# Editing a nanobody against a YlbF family regulator

The target is a YlbF family regulator from Lachnospiraceae bacterium.

Target sequence: MEQTLDRAVEVLIEQLLLTTEYTTYLKMKEKIEDDEECLNKIRRFRQLSDELQNLTDEQRIREAARIEAECDALCDDPRVLDFMQSEIDFVRLYQGIIGRIITEIDIED

Starting nanobody, numbered sequentially along the chain: DVQLVESGGGLVQPGGSLRLSCAASGRTFVLRPYGWFRQAPGKEREFVVAINPYGNTHDAVSLEGRFTISRDNAKNTVYLQINSLRPEDTAVYYCASVLFTGGKLNIEETDFTYWGQGTLVTVSS

Modelled complex:
């Protein structure tokens, strides 16, 4: 990687690490990092979300309400919801930067 | 459990613009993708545009980029900006949602489970 380009990437990373989104994410992650009950709920939520997106139309009629209800129940835990919200907020910021790069350099699919 | 309420429909002139709103209930707003669909009289409901939890969007190619979806996580609200309105855009517009699908970029029409009651947009000819 060119030295100038490498330095630009370093500056971008430094700025990302200073954002409110990132610092909030780290705070929430630290709150739960040794909380296995919360971590298991988050893993379960992600597993159920993946299951939902892979259902066929027929399976969705039979399964979706049950799976959605379990996901909603997992989000009743504020530890789970707060962490996932912070994660999404930071990933949205990061993906927004990538999307801008793709759009402004005209790298279309 | 998600309830979706659309608003902002009305009568507009061709070439005008309109912004629709979709108020979503529930604690899981930030985790969910949202989409807009429309149904013209006597026609089947059709996909317009969708947005995932990360803000990535995709729209129906036939709409020529005239429809832009956005979301405001602080207000639990999804918006549809409609520009360069044409008489053929006359339809009932529906907000829709599904549970969080991870990083999936192209959310299928059949993925949407929750639907609002719709708001009518009429473009005069």
């Amino acid at each position: 990687m060119e030295q100038t380009l490498d330095r630009a990437v370093e500056v971008l990373i430094e700025q990302l690490l200073l954002t409110t989104e990132y610092t909030t994410y780290l705070k929430m992650k630290e709150k739960i990092e040794d909380d296995e009950e919360c971590l298991n709920k988050i893993r379960r939520f992600r597993q159920l979300s993946d299951e939902l997106q892979n259902l066929t139309d027929e399976q969705r009629i039979r399964e979706a309400a049950r799976i959605e209800a379990e996901c909603d129940a997992l989000c009743d835990d504020p530890r789970v919801l707060d962490f996932m919200q912070s994660e999404i907020d930071f990933v949205r910021l990061y993906q927004g930067i990538i999307g801008r790069i793709i759009t402004e350099i005209d790298i279309e699919d | 459990d998600v309830q979706l309420v659309e608003s902002g429909g009305g009568l507009v002139q061709p070439g005008g613009s309109l912004r629709l709103s979709c108020a979503a209930s529930g604690r899981t707003f930030v985790l969910r993708p949202y989409g807009w669909f429309r149904q013209a009289p006597g026609k089947e409901r059709e996909f317009v545009v969708a947005i995932n939890p990360y803000g990535n969007t995709h729209d129906a190619v036939s709409l020529e980029g005239r429809f832009t979806i956005s979301r405001d996580n602080a207000k639990n609200t999804v918006y549809l900006q409609i520009n360069s309105l044409r008489p053929e855009d006359t339809a009932v517009y529906y907000c829709a949602s599904v549970l969080f699908t991870g990083g999936k970029l192209n959310i299928e029409e059949t993925d949407f489970t929750y639907w609002g009651q719709g708001t009518l947009v009429t473009v005069s000819s």

Every structure and effect we discuss is a computer prediction, and none has been confirmed by experiment.

## CDR2 and CDR1 at the target's charged residues

We begin with Gly55Asp in CDR2 and Val98His in CDR3, and the design is expected to be a stronger binder. Gly55 only grazes target Arg92, whereas aspartate supplies a negative side chain that forms a salt bridge with it. Position 98 trades a faint contact with target Glu68 for faint ones with Gln53 and Arg60. The bridge is the likelier explanation, though neither edit is tested alone. Both are kept, giving us the current lead.

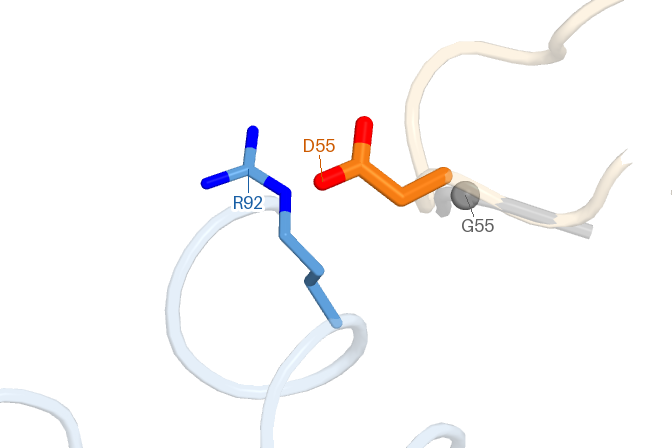
Gly55Asp beside target Arg92, with the old side chain in gray, the new one in orange and target residues in blue. Dashes in these pictures mark polar contacts in a single prediction; some don't hold up in repeat predictions, and the text doesn't count them.

With Arg32His in CDR1, we expect a weaker binder. Arginine forms salt bridges with target Glu68 and Asp72. Histidine, shorter and mostly uncharged, holds no lasting contact, which suggests that this acidic pair wants a long, positive partner. The lead stays.

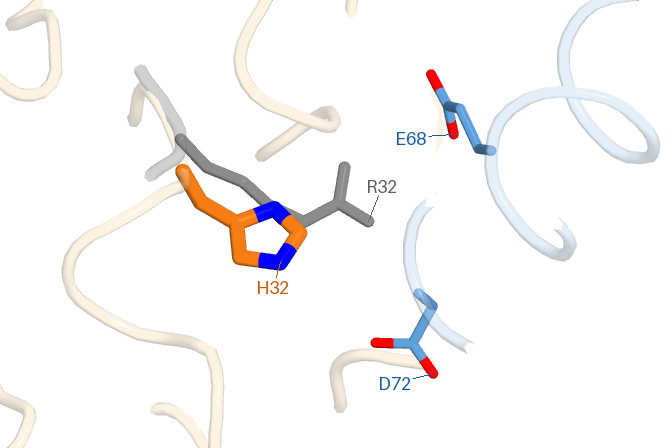
Arg32His with target Glu68 and Asp72.

## CDR3 around target Phe45 and Gln53

Leu99Pro with Phe100Leu is expected to weaken binding. Leu99 lies against target Leu52, Arg60, Ala64 and Glu68, while proline only brushes Leu52 and Glu68. At 100, leucine keeps the ring's contacts with target Phe45 and Cys71 but loses Leu52, Glu68 and Asp72. Thinner packing at either position could be responsible, and both edits are dropped.

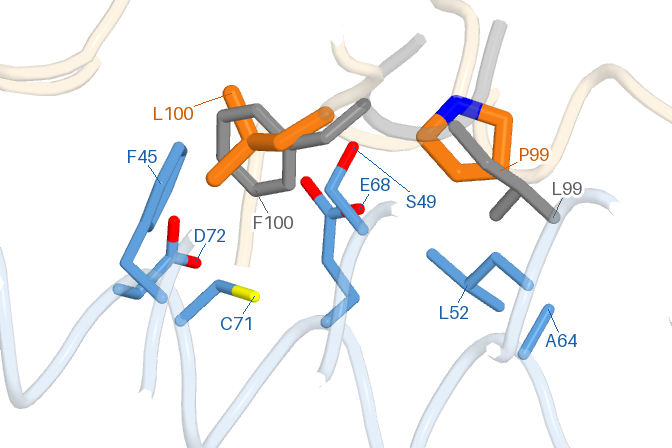
Phe100Leu and Leu99Pro with target Phe45, Ser49, Leu52, Ala64, Glu68, Cys71 and Asp72.

Next come Thr28Ser in CDR1 and Phe100Asn, for which the prediction is a weaker binder. Serine stays against target Cys75 and adds a hydrogen bond to Asp72. Asparagine gives up the ring's broad contacts for a hydrogen bond and packing with target Gln53. We cannot separate the two effects, and the lead stands.

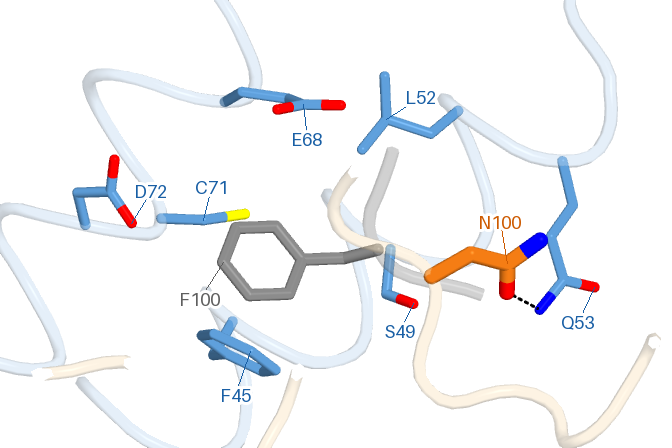
Phe100Asn with target Phe45, Ser49, Leu52, Gln53, Glu68, Cys71 and Asp72.

Gly102Asn leaves expected binding about the same. Glycine skims target Ser49, and asparagine does little more with Ser49 and Arg46, as fits a position at the rim. It is not kept.

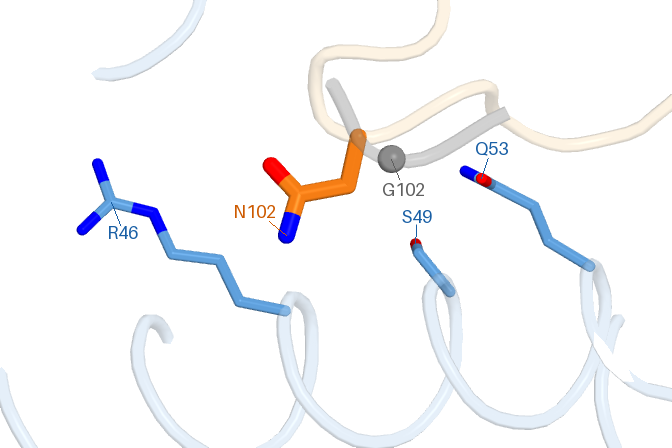
Gly102Asn with target Arg46, Ser49 and Gln53.

The design combining Leu99Ile and Phe100Arg is expected to be a weaker binder. Isoleucine settles against target Phe45, Glu68 and Cys71, where the phenylalanine had been. Arginine lies along target Leu52 and Gln53, with its positive charge near Arg60. Repulsion may contribute, but neither edit is isolated, and we keep the lead.

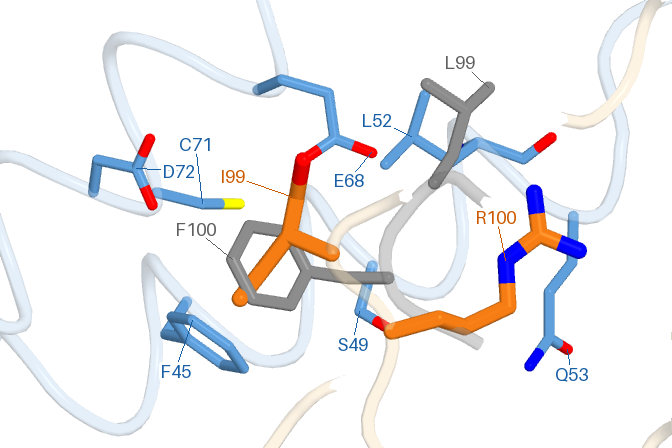
Phe100Arg and Leu99Ile with target Phe45, Ser49, Leu52, Gln53, Glu68, Cys71 and Asp72.

Pairing Asp55Leu in CDR2 with Gly102Pro also gives a predicted weaker binder. Leucine still touches target Arg92 but cannot form the salt bridge. Proline just reaches target Gln53, and binder Phe100 loses Phe45. The result fits a useful charge at 55, although proline's stiff backbone could matter too. Neither edit stays.

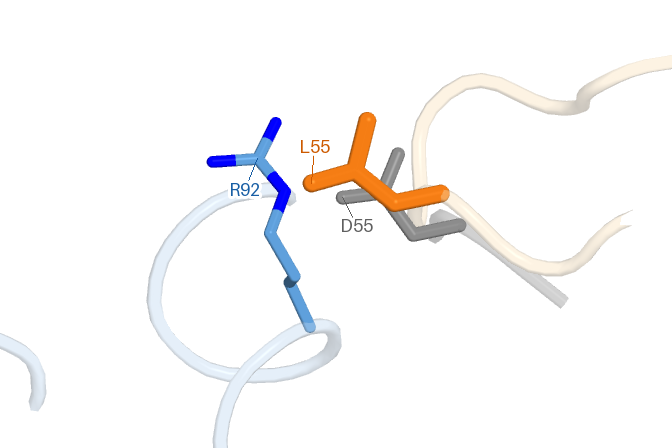
Asp55Leu with target Arg92.

For Phe100Ser with Gly102Asp, we expect essentially unchanged binding. Serine only grazes target Ser49 and Gln53, while aspartate rests against Gln53. Binder Leu99 picks up target Phe45, perhaps covering for the missing ring, though it does so in weaker designs too. Phe100 therefore seems replaceable in some settings. The lead is unchanged.

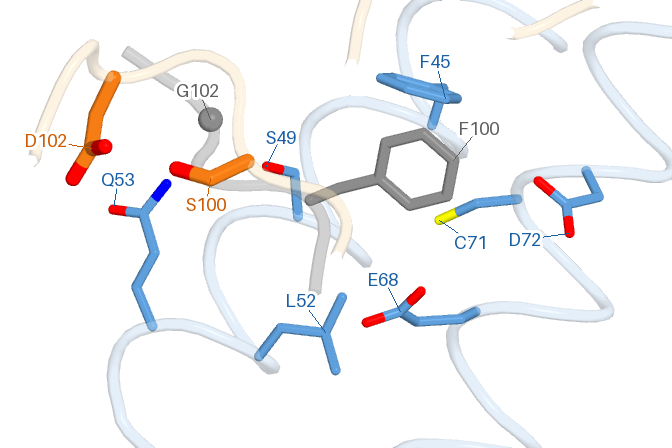
Phe100Ser and Gly102Asp with target Phe45, Ser49, Leu52, Gln53, Glu68, Cys71 and Asp72.

## The loops along target Asp72 and Ile88

A weaker binder is expected from Arg32Tyr with Tyr54Trp in CDR2. Tyr32 touches target Glu68 and Asp72 and hydrogen-bonds to the latter, but the two salt bridges it replaces are gone. Tryptophan keeps target Val91 and Arg92 and exchanges Ile88 for Gln95. The lost charge is a plausible cause, given the histidine result. We discard both.

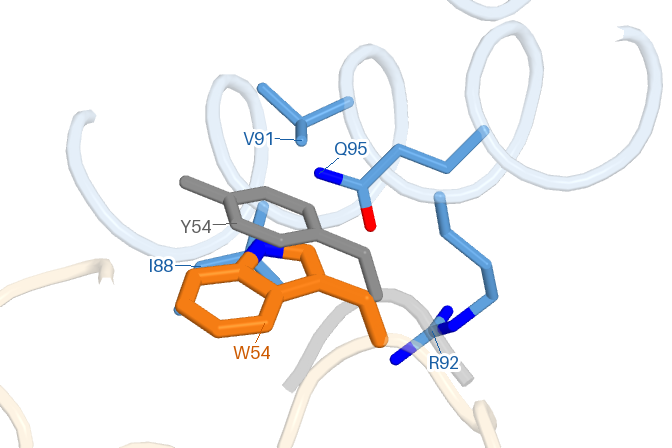
Tyr54Trp with target Ile88, Val91, Arg92 and Gln95.

Thr28Asn alone is expected to make a far weaker binder. Asparagine keeps threonine's contact with target Cys75 and even adds a hydrogen bond to Asp72. Nearby, however, binder Leu31 loses target Leu81 and Met84, and binder framework Arg71 comes close to the like-charged target Arg92. The edit may shift how the loop sits, at a cost that the new bond cannot repay. Threonine stays.

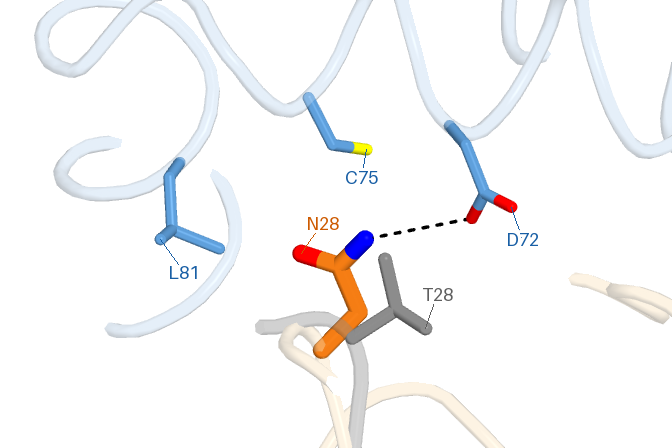
Thr28Asn with target Asp72, Cys75 and Leu81.

Now take Tyr54Trp with Thr113Asp in CDR3, where expected binding hardly moves. Tryptophan here retains the tyrosine's contacts with target Ile88, Val91 and Arg92. Position 113, previously without a steady partner, gains a salt bridge to target Arg60. A larger ring seems tolerable at 54, unless the two effects cancel. The lead holds.

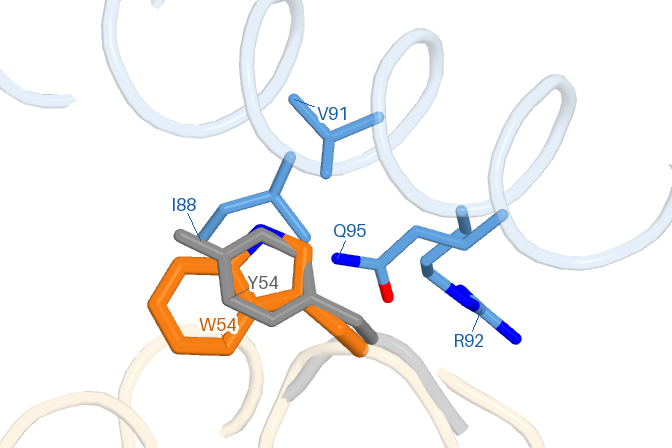
Tyr54Trp against target Ile88, Val91, Arg92 and Gln95.

Arg32Gln with Lys104Thr in CDR3 yields what we expect to be a much weaker binder. Neutral glutamine loses both salt bridges and finds no steady replacement. Threonine scarcely reaches target Gln53, which the longer lysine lay against. Either loss may count, but weaker predictions again accompany removal of the charge at 32. Both edits are dropped.

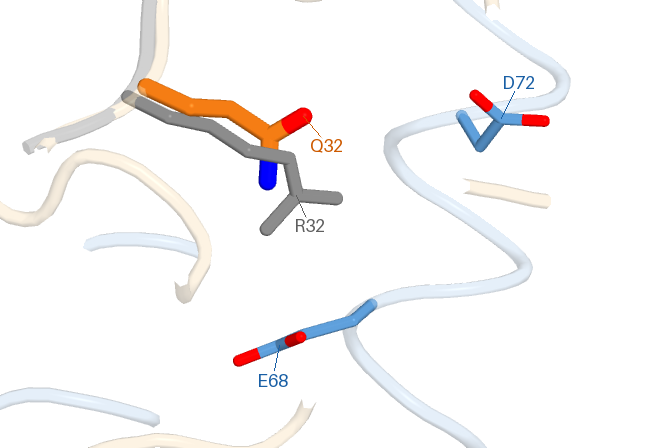
Arg32Gln with target Glu68 and Asp72.

With Arg27Leu in CDR1 and Pro53Glu in CDR2, predicted binding is comparable to the lead's. Arg27 only skims target Cys75, Asp76 and Leu81, and leucine only skims Asp72. Glutamate preserves proline's contact with target Ile88. Little is exchanged, and neither edit is kept.

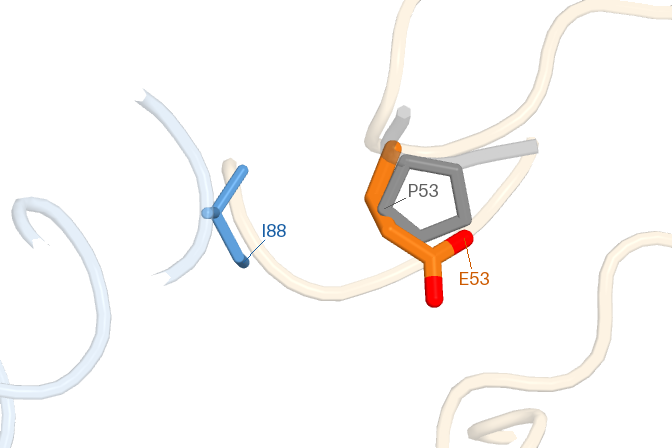
Pro53Glu with target Ile88.

Tyr54Phe makes no appreciable difference to expected binding. The ring still covers target Ile88 and Val91, trading Arg92 for Gln95. We infer that the hydroxyl is dispensable, and stay with the lead.

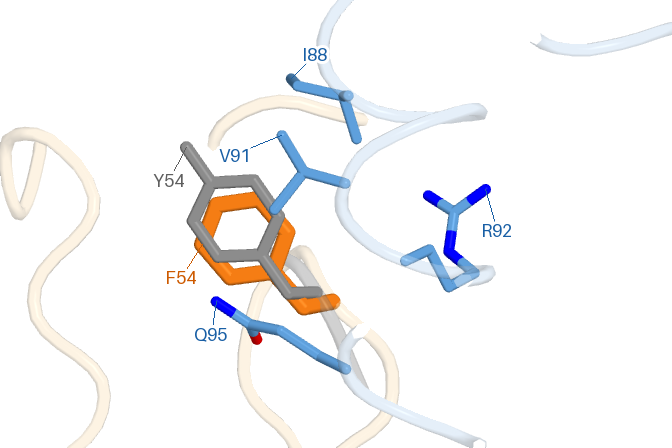
Tyr54Phe with target Ile88, Val91, Arg92 and Gln95.

## CDR3 near target Asp57 and Leu52

The design carrying Glu108Arg is expected to be a stronger binder. Glutamate has no steady target contact, whereas arginine forms a salt bridge with target Asp57. This probably explains the gain, since a long, positive side chain suits an acidic neighbor. It becomes the current lead.

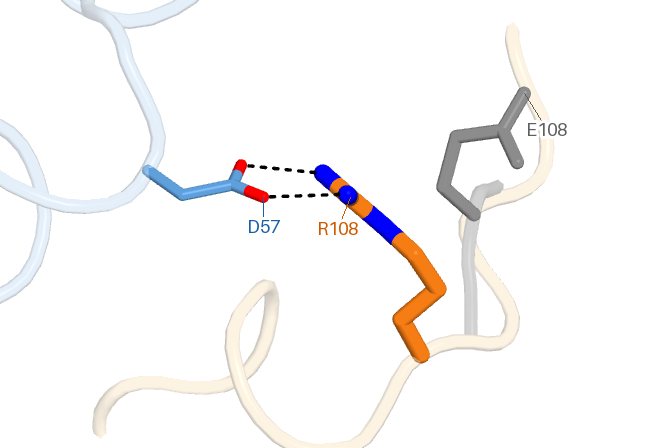
Glu108Arg with target Asp57, the old binder laid onto the new pose.

On that background, Pro33Ser in CDR1 with Leu99Ile gives a design expected to be a far stronger binder. Neither proline nor serine at 33 holds a target contact. Isoleucine keeps what leucine has in this lead: target Phe45, Leu52, Glu68 and Cys71, plus a backbone hydrogen bond to Glu68.

Elsewhere, binder Thr28 gains contact with target Asp72, binder Leu31 with Phe45, and binder Thr101 with Ser49. Removing proline may let CDR1 settle, or isoleucine's branching may fit better, but the contacts do not tell us which. Both edits enter the current lead.

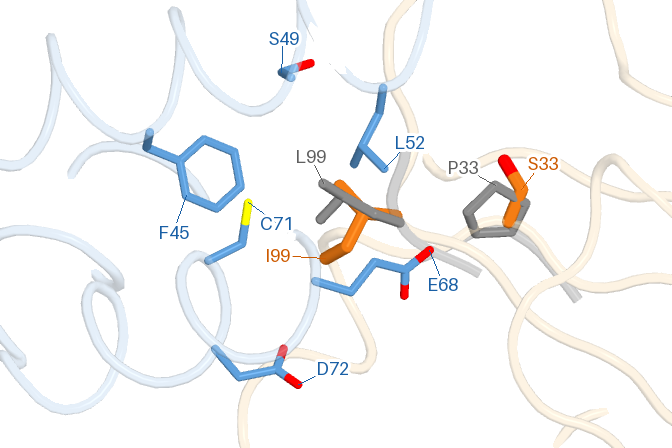
Leu99Ile and Pro33Ser with target Phe45, Ser49, Leu52, Glu68, Cys71 and Asp72.

## Around target Asp76, Val91 and Ala64

Arg27His is expected to bind about as well as the lead. Where arginine made only glancing contacts, histidine lies against target Asp72, Cys75 and Asp76, hydrogen-bonding to Asp76 and the backbone of Asp72. These contacts do not explain the flat outcome, and the edit is not kept.

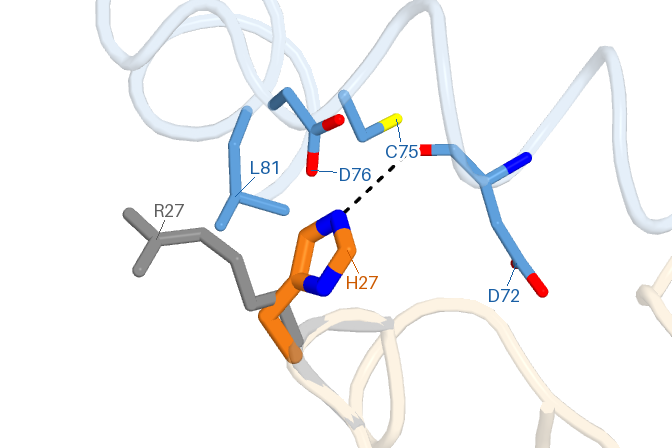
Arg27His with target Asp72, Cys75, Asp76 and Leu81.

From Arg27Glu with Tyr54Asn, we expect a far weaker binder. Glutamate remains peripheral, though it brings negative charge near target Asp76. Asparagine keeps target Arg92 and Gln95 but leaves the hydrophobic Ile88 and Val91, and binder Leu31 loses Leu81 and Ile88. Earlier tolerance of other rings at 54 makes the missing aromatic surface a likely cause, without clearing the glutamate. The lead stays.

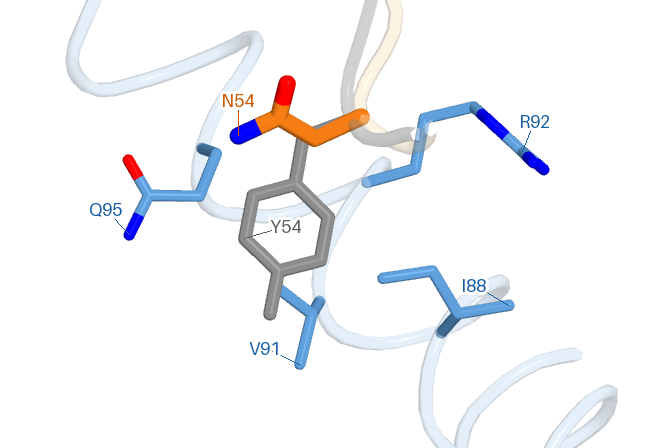
Tyr54Asn with target Ile88, Val91, Arg92 and Gln95.

Thr113Tyr is expected to produce a weaker binder. In this lead, threonine nestles against target Ala64, Ala65 and Glu68 and hydrogen-bonds to Glu68. Tyrosine loses that bond and Ala65. Together with the tolerated aspartate earlier, this suggests room for a compact polar side chain. We keep threonine.

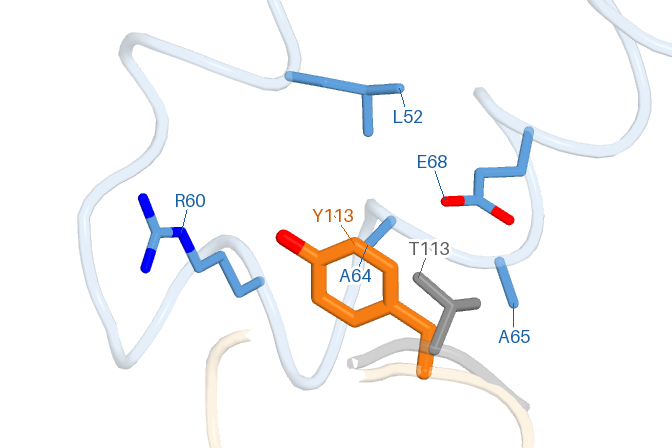
Thr113Tyr with target Leu52, Arg60, Ala64, Ala65 and Glu68.

## The whole interface

The best design carries Pro33Ser, Gly55Asp, Val98His, Leu99Ile and Glu108Arg. It is expected to be a far stronger binder than the start, and its interface is predicted with confidence.

Final sequence: DVQLVESGGGLVQPGGSLRLSCAASGRTFVLRSYGWFRQAPGKEREFVVAINPYDNTHDAVSLEGRFTISRDNAKNTVYLQINSLRPEDTAVYYCASHIFTGGKLNIRETDFTYWGQGTLVTVSS

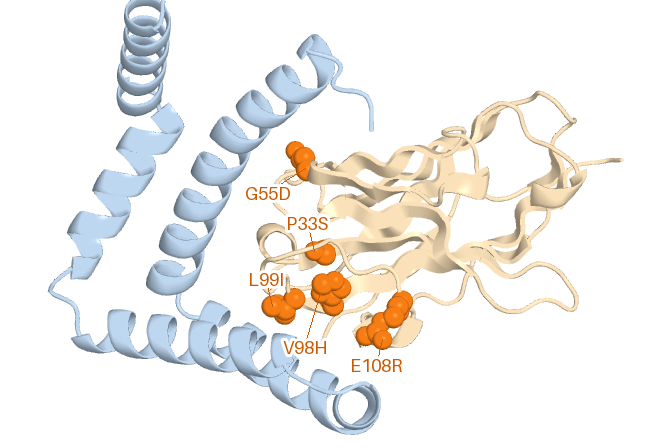
The final complex, with the target pale blue, the binder pale orange and side chains that differ from the start as orange spheres.

So what does this helical target want? The predictions favor matched charges: binder Arg32 against target Glu68 and Asp72, binder Arg108 against Asp57, and binder Asp55 against Arg92. Binder Asp111 also pairs with target Arg60, though it is never varied.

They also favor hydrophobic cover. That means an aromatic ring at binder position 54 over target Ile88 and Val91, and an aliphatic side chain at 99 against Phe45, Leu52 and Cys71, best as isoleucine together with Ser33. Binder Leu31, itself unedited, spans target Phe45, Leu81, Met84 and Ile88. Compact threonines suit binder positions 28 and 113, while 27, 53 and 102 appear more permissive.

The predictions argue against removing the charge at 32, putting asparagine at 28 or tyrosine at 113, and probably against giving up the ring at 54 or the charge at 55. An added hydrogen bond is not enough to recommend an edit, especially if the hydrophobic contacts nearby loosen.